Designing a minibinder against an isochorismatase family protein

A leucine sits in a loop of the target, just after another leucine and just before a run of three glycines. The loop thus offers a binder both greasy side chains and bare backbone. The target is an isochorismatase family protein from Oscillospiraceae, and the sequence used may be one domain of it.

Target sequence: MDKVLFVVDMQEMYVGRGRDKTTYSYDADALIDAINKRISAYKAEEVFYIVSYKKGLLGGGMPKEGTPAASFPAKLKVVSKNIYSKSKPDAFSNVALEDFMRARNVKEIEFVGVDGGISVINTAIGAIECGMKVVFNEECIGTVFKDKANKCREKLKKNKVTYIHS

Starting binder, 73 residues: MYTLEELQAMSDAEKKALMRDALERLGIDPERYFDGEDPSLFVALAEIDDDVGNYDDEQKLLFVLQYVASQEQ

The two are predicted to dock like this:
């Protein structure tokens, strides 16, 4: 398994029709449509879903596991059971994810999802630290924190990073 | 102002009560915050601290209390 797709935080809180649209102002329907096209370009076993759940008593900014806010939107194609949860920005804080990528000798991750300045970029940094290359699919990434995304991207090893448009 | 060590010594109930009071002072409905329906505090904190997403409960609570104090000047 050489290249995989990470579908990051495509949960109702961030991309649902009931979301706080003042905060999550990207065109969520267009984002889901673009991501579904990318999902269809991969074998089901190569598609991984990253989900954020709040952890601890004082959580916020992430949905509670088991609630509608934490669910995938109905429009999102869910083609595999490769679902990994996190309560921090970097999905590789879940050691099971790193162990799986290593065991399958994954070399490259294409990133789609939200937020381009939080979960997406921090997980991409984690992937590079694990020795993988990363691909950012620009039309498939929603970003509220644009300045954070740009600053973090400037620090990435350029020979490890590719930007695509699909 | 509490220290991190003082917050770490508190029960979960005491910490939740402090958080609830802080949210009310900021004009945020605590139930909407705890249910994940109001991201406004997270957005505000993330704009000023790159590491806030990595904080544990006590670190986050301390940062929130400091943020409240800064808004009440």
């Amino acid at each position: 398994m050489d290249k995989v797709l990470f579908v990051v935080d495509m949960q109702e809180m961030y991309v649902g029709r009931g979301r706080d649209k003042t905060t999550y102002s990207y065109d969520a329907d267009a984002l889901i449509d673009a991501i579904n096209k990318r999902i269809s370009a991969y074998k089901a076993e190569e598609v991984f879903y990253i989900v954020s759940y709040k952890k601890g008593l004082l959580g916020g900014g992430m949905p509670k596991e088991g609630t509608p806010a934490a669910s995938f939107p109905a429009k999102l194609k869910v083609v595999s059971k490769n679902i990994y949860s996190k309560s921090k920005p970097d999905a590789f804080s879940n050691v099971a994810l790193e162990d799986f990528m290593r065991a399958r000798n994954v070399k490259e991750i294409e990133f789609v999802g939200v937020d381009g300045g939080i979960s997406v970029i921090n997980t991409a940094i984690g992937a590079i630290e694990c020795g993988m290359k990363v691909v950012f699919n620009e039309e498939c990434i929603g970003t509220v924190f644009k300045d954070k995304a740009n600053k973090c991207r400037e620090k990435l090893k350029k020979n490890k990073v590719t930007y695509i448009h699909s | 102002m509490y220290t991190l060590e003082e917050l770490q010594a508190m029960s979960d109930a005491e910490k939740k009560a402090l958080m609830r009071d802080a949210l009310e002072r900021l004009g945020i409905d605590p139930e909407r915050y705890f249910d994940g329906e109001d991201p406004s505090l997270f957005v505000a904190l993330a704009e000023i601290d790159d590491d806030v997403g990595n904080y544990d409960d006590e670190q986050k609570l301390l940062f929130v209390l400091q943020y409240v104090a800064s808004q009440e000047q």

All structures and outcomes here are computed with a structural model, so they are plausible but untested by experiment. Each step makes changes to the best design so far, called the reference, and is compared with it. Target residues are always marked as such; all others belong to the binder.

1. Q: A46, in helix 4, rests on target F145 and hydrogen-bonds through its backbone to target K148. Loop residue G53 grazes target S87, K88 and P89. D57, in helix 5, lies against target G56 and L58 and hydrogen-bonds to the backbone of target L57. What do A46D, G53W and D57V do together? A: Predicted affinity falls sharply, and the starting design remains the reference. The model cannot place the variant reliably, so no individual change can be blamed.

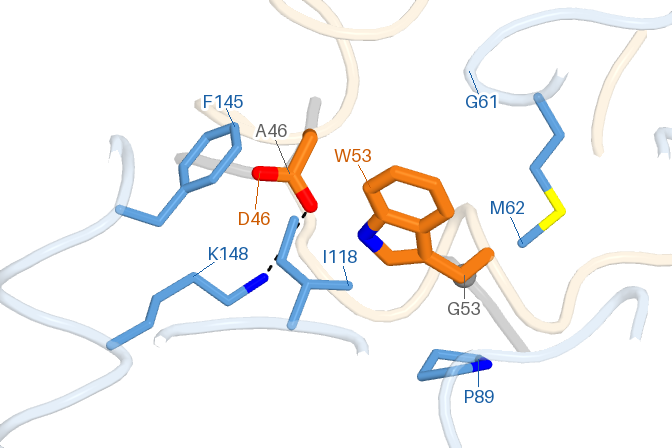
G53W and A46D near target P89, F145 and K148, with old side chains gray, new ones orange and target residues blue. Throughout, dashed lines are the polar contacts of just the one model drawn; some don't hold up in repeat predictions, and the text doesn't count them.

2. Q: Y33, in helix 3, hydrogen-bonds to the backbone of target L58 and leans on target G59 and G60. K60, in helix 5, only brushes target L58. How does a design with Y33H and K60Y fare? A: It ranks higher and becomes the reference. H33 keeps the hydrogen bond, while Y60 covers target L58 and G59. K16 and F34 also meet target L58, and D57 bonds to its backbone. An aromatic ring probably suits this leucine better than lysine does, though neither change is tested alone.

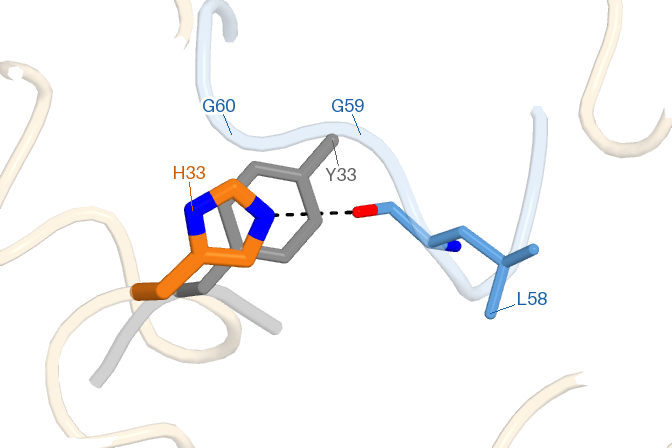
Y33H beside target L58, G59 and G60.

3. Q: Loop residue N54 touches target P89, D57 bonds to the backbone of target L57 and L58, and L61 in helix 5 contacts target L58. What follows from N54Q, D57N and L61F? A: The variant is a far poorer predicted binder and is dropped. No dependable binding arrangement emerges, so contacts cannot explain why these chemically modest changes cost so much.

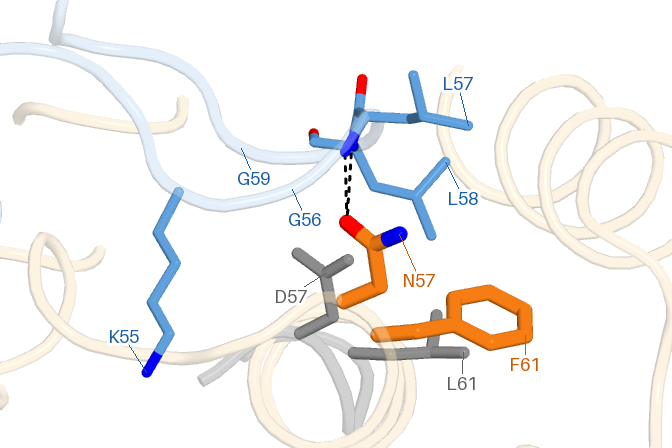
D57N and L61F along target residues K55 to G59.

4. Q: F34, in helix 3, touches target L58 and bonds through its backbone to target K54, while D57 holds the backbone of that same target loop. What happens with F34I and D57P? A: The design ranks far lower, leaving the reference in place. I34 hardly reaches the loop, P57 touches target K55 and L58 without hydrogen bonding, and K16 and H33 lose their hold on target L58. Proline cannot replace aspartate's bonds and may also distort helix 5.

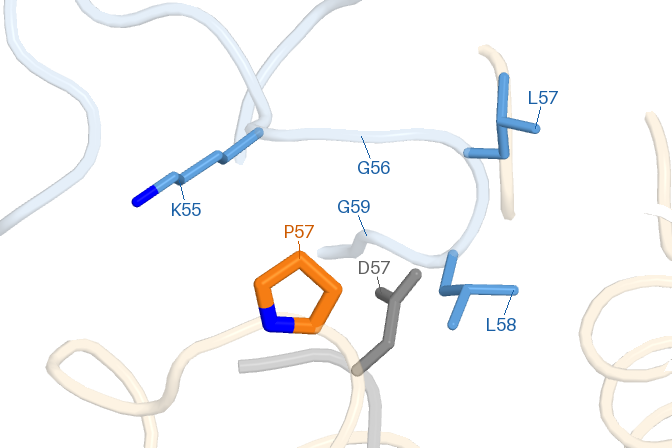
D57P with target K55, G56, L57, L58 and G59.

5. Q: D57 both nestles against the target's leucine loop and hydrogen-bonds to it. What does D57M do alone? A: It is predicted to destabilize the complex greatly and is not kept. M57 still contacts target L57 and L58, but the hydrogen bonds vanish and Y60 loses target G59. This isolated change suggests that greasy contact cannot substitute for a carboxylate accepting bonds from backbone NH groups.

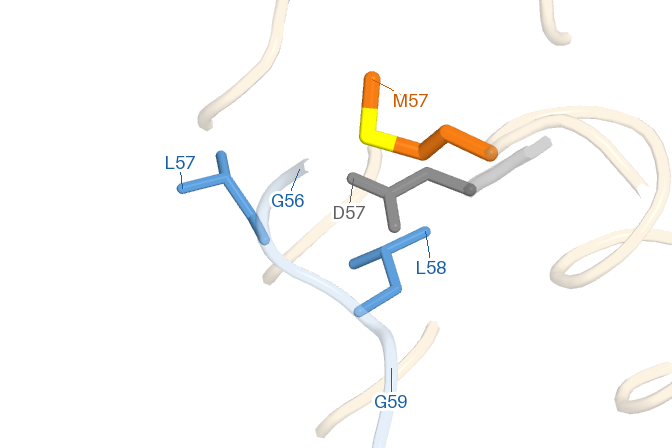
D57M next to target G56, L57, L58 and G59.

6. Q: G36, in a loop, is only just in reach of target M13 and G60. What is the effect of G36A? A: Predicted affinity rises, making this the new reference. A36 settles against target M13. The added methyl group probably fills a small nonpolar space, and alanine may also make the binder's loop less floppy.

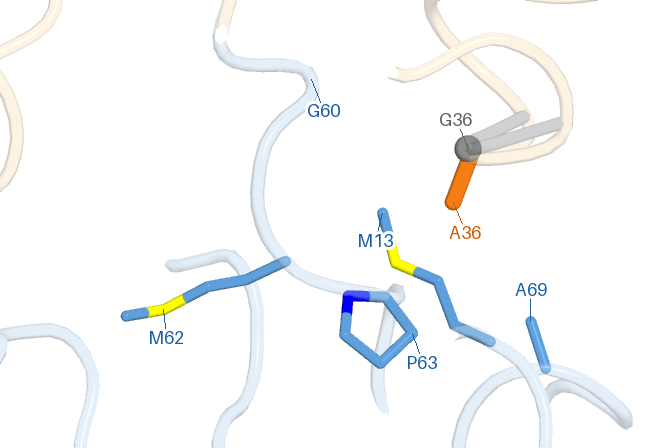
G36A among target M13, G60, M62, P63 and A69.

7. Q: D57 bonds to the backbone of target L57 and L58, and Y60 lies over target L58 and G59. How do D57F and Y60H compare? A: Together they rank far below the reference and are discarded. The model finds no trustworthy placement. Judging from step 5, losing the aspartate could be enough to explain this, though H60 may contribute.

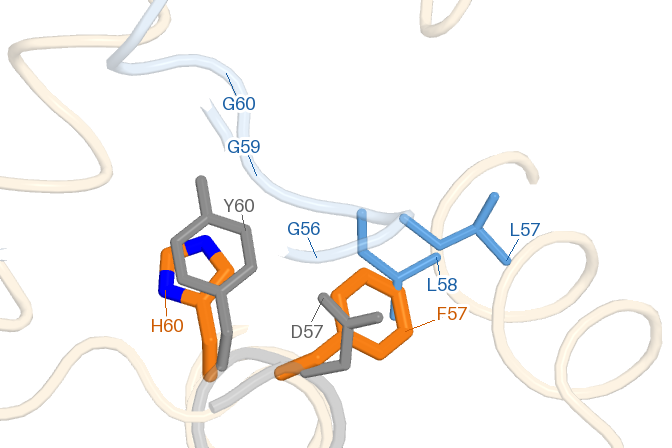
D57F and Y60H laid onto the earlier design's pose, beside target G56 to G60.

8. Q: F34 and Y60 both contact target L58; F34 also bonds to target K54, and Y60 reaches target G59. What comes of F34Y and Y60I? A: The result is a poorer predicted binder, so the reference stands. Y34 retains the old contacts, but I60 scarcely meets the loop, and K16 loses target L58. The likelier cause is the shorter, branched isoleucine failing to cover what the ring covers.

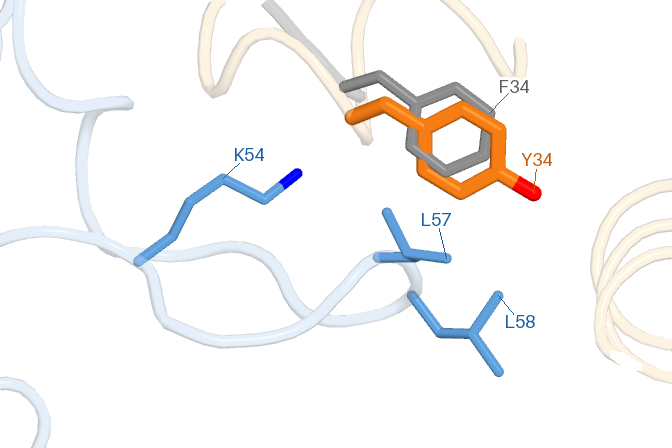
F34Y near target K54, L57 and L58.

9. Q: K16, in helix 2, lies along target L57 and L58. In helix 4, F42 touches target G61 and V43 touches target F145. What do K16R, F42Q and V43A bring? A: Predicted affinity falls steeply, and none is kept. Yet R16 bonds to the backbone of target L57, Q42 meets target G60 and G61, and A43 still reaches target F145. The contacts do not explain the drop, though reduced nonpolar bulk on helix 4 is one possibility.

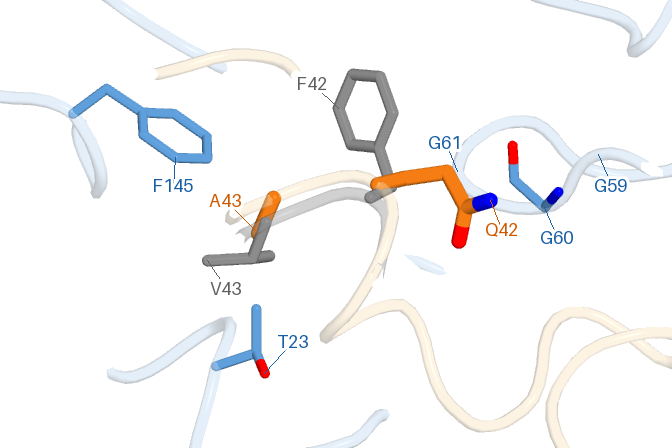
F42Q and V43A with target T23, G60, G61 and F145.

10. Q: Loop residue E37 skims target D20, and E47 in helix 4 rests against target F145. What happens when E37Q and E47Q remove their charges? A: The ranking is essentially unchanged, and the reference stays. Q37 remains at the fringe, near target G18 and D20, while Q47 keeps target F145. Neither negative charge appears essential.

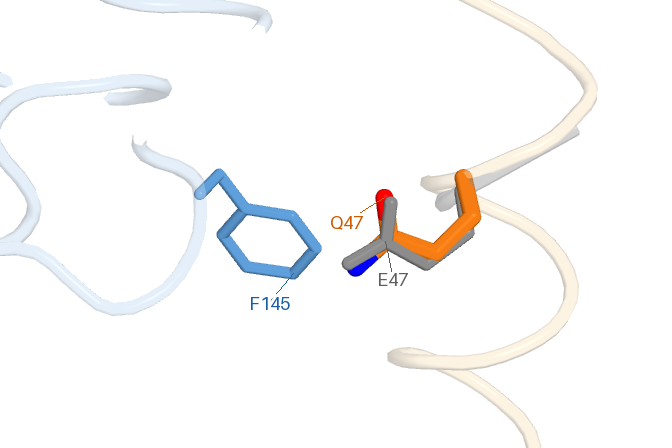
E47Q beside target F145.

11. Q: A69, in helix 5, has no lasting contact with the target. What does A69E do? A: Predicted affinity holds about level, and the change is not adopted here. E69 makes no steady contact either, which probably explains the indifference.

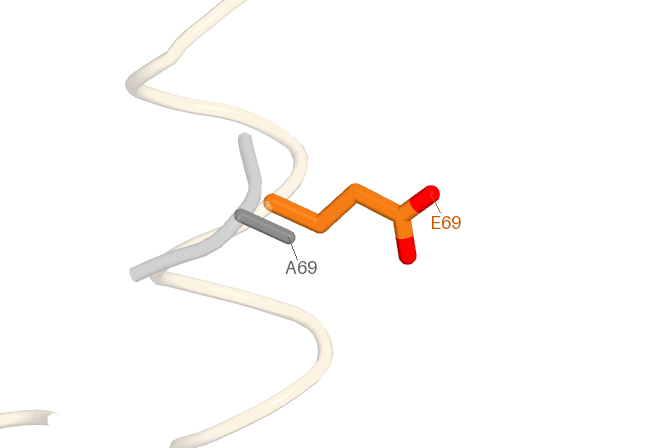
A69E, with no target residue close enough to be drawn.

12. Q: P39, in helix 4, fits against target D20, T23 and Y24. How does P39F fare? A: It gives a much poorer predicted binder and is set aside. F39 keeps target Y24 but trades the other partners for target M13 and G60, while E47 loses target F145. The large ring probably cannot fit where compact proline sits and shifts helix 4.

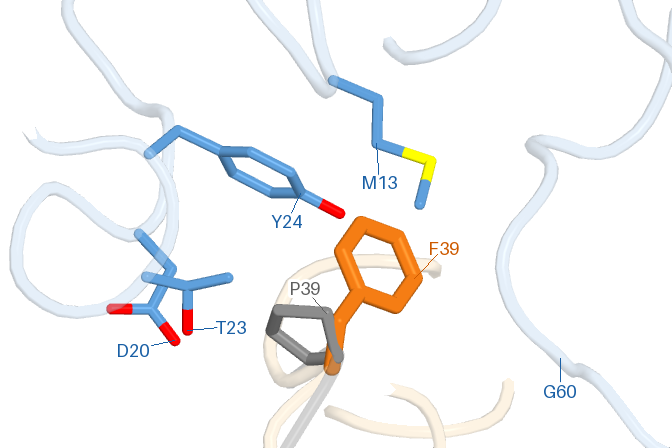
P39F amid target M13, D20, T23, Y24 and G60.

13. Q: Loop residue D49 makes only glancing contact with target K148. What follows from D49R? A: The design ranks lower and is not carried forward. R49 is just as marginal a neighbor of that lysine, and F34 loses target L58. Reversing the charge may turn a weak attraction into repulsion, even without close contact.

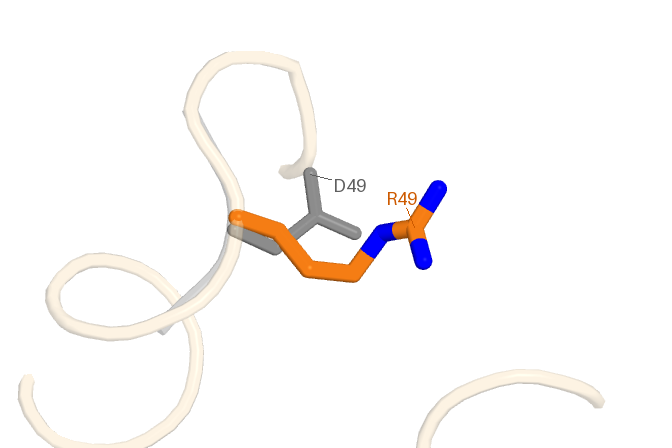
D49R, shown without target residues because none is near enough.

14. Q: D12, in helix 2, touches target L57. H33 contacts target G60, and both H33 and D57 hydrogen-bond to the backbone of the target's leucine loop. What do D12V, H33T and D57L do? A: They are predicted to destabilize the complex severely, so the reference is retained. No reliable complex is modelled. Leucine is close to aspartate in size but its side chain cannot hydrogen-bond, which fits step 5, although the other changes may also matter.

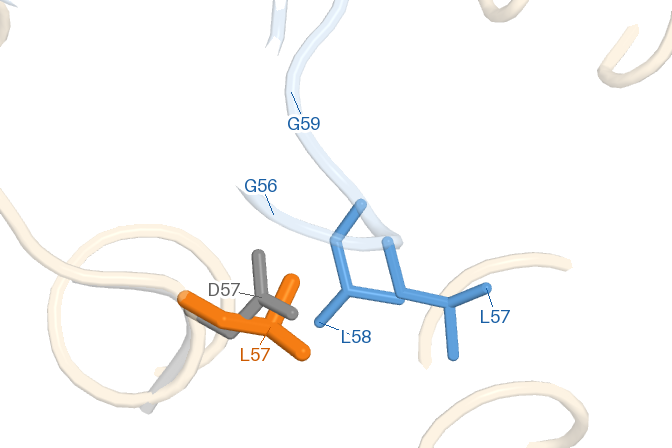
D57L laid onto the earlier design's pose, by target G56 to G59.

15. Q: F42 leans on target G61, while A46 touches target F145 and bonds through its backbone to target K148. What results from F42T and A46F? A: The variant roughly ties with the reference, which stays. T42 hydrogen-bonds to the backbone of target G61, and F46 adds target I118 to alanine's contacts. These gains may offset the ring lost at position 42, or each change may simply be tolerated.

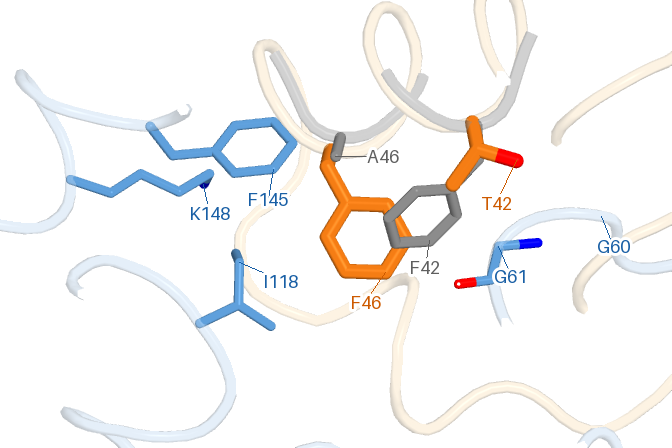
A46F and F42T with target G60, G61, I118, F145 and K148.

16. Q: N54 sits against target P89. What is the effect of N54G? A: Predicted affinity falls, and N54 is retained. G54 gives up target P89 for a backbone-to-backbone bond with target S87. E47 and D50 gain contacts with target K148, D50 bonds to target N122, and F34 loses its bond to target K54. New contacts need not mean a better design: lost packing and a more flexible loop may outweigh them.

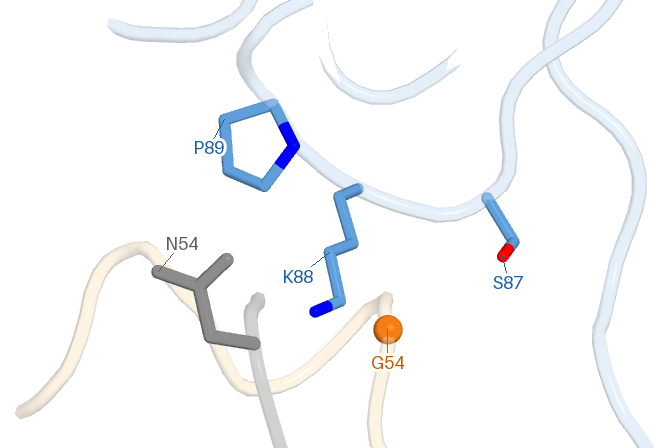
N54G near target S87, K88 and P89.

17. Q: E47 lies against target F145, whereas F63 and A69 in helix 5 have no steady target partner. How do E47R, F63L and A69E fare? A: This is a better predicted binder, and it becomes the reference. R47 keeps target F145, and L63 and E69 stay off the interface. D50 gains a salt bridge to target K151, while F34 loses its bond to target K54. The bridge may help, but credit is uncertain; A69E alone makes little difference in step 11.

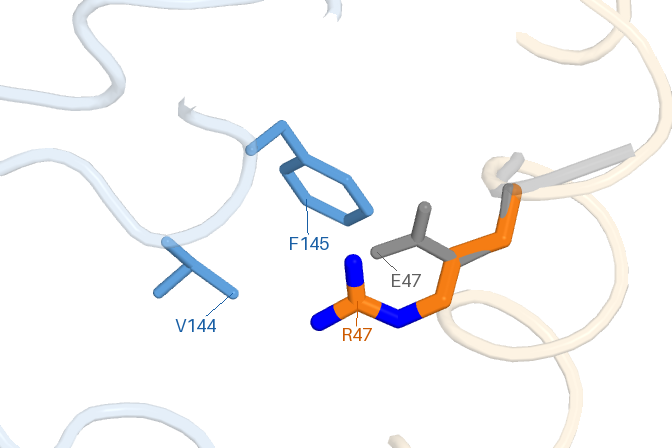
E47R next to target V144 and F145.

18. Q: Y60 covers target L58 and G59. What does Y60W do? A: Predicted affinity barely moves, and the reference keeps Y60. W60 covers the same residues and adds a hydrogen bond to the backbone of target L58. Either large ring seems to supply the useful packing, with no clear benefit from the added bond.

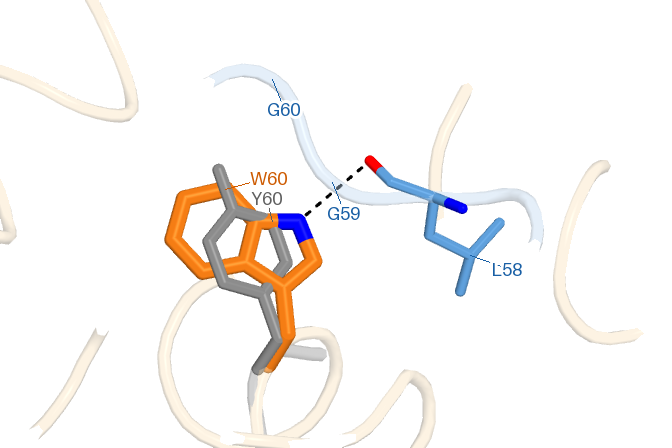
Y60W beside target L58, G59 and G60.

The best design overall comes from step 17. It carries Y33H, G36A, E47R, K60Y, F63L and A69E, ranks far above the start, and has a confidently predicted interface.

Final binder: MYTLEELQAMSDAEKKALMRDALERLGIDPERHFDAEDPSLFVALARIDDDVGNYDDEQYLLLVLQYVESQEQ

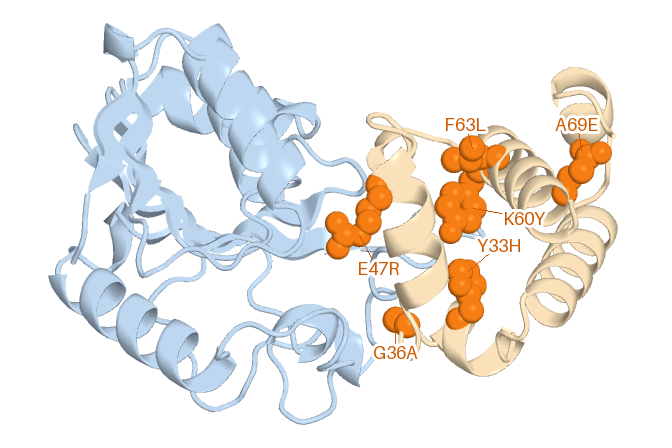
The whole final complex, with the target pale blue, the binder pale orange and side chains that differ from the start as orange spheres.

The predictions favor a binder that surrounds target L58 and hydrogen-bonds to the backbone around it. K16, M19, F34, Y60 and L61 supply the packing, and H33 and D57 supply the bonds. Aspartate is the favored residue at 57: every design replacing it ranks far lower, although only methionine is tested alone. Position 60 appears to suit a large aromatic ring, either tyrosine or tryptophan.

Elsewhere, the model favors alanine over glycine at 36 against target M13, compact proline at 39 against target T23 and Y24, and asparagine over glycine at 54 against target P89. Positions 43, 46 and 47 lay side-chain carbon on target F145, with 47 accepting acidic, neutral or basic ends. The best design keeps acidic D49 near target K148 and pairs D50 with target K148 and K151. The predictions argue against a nonpolar residue at 57, a bulky ring at 39, arginine at 49 and glycine at 54.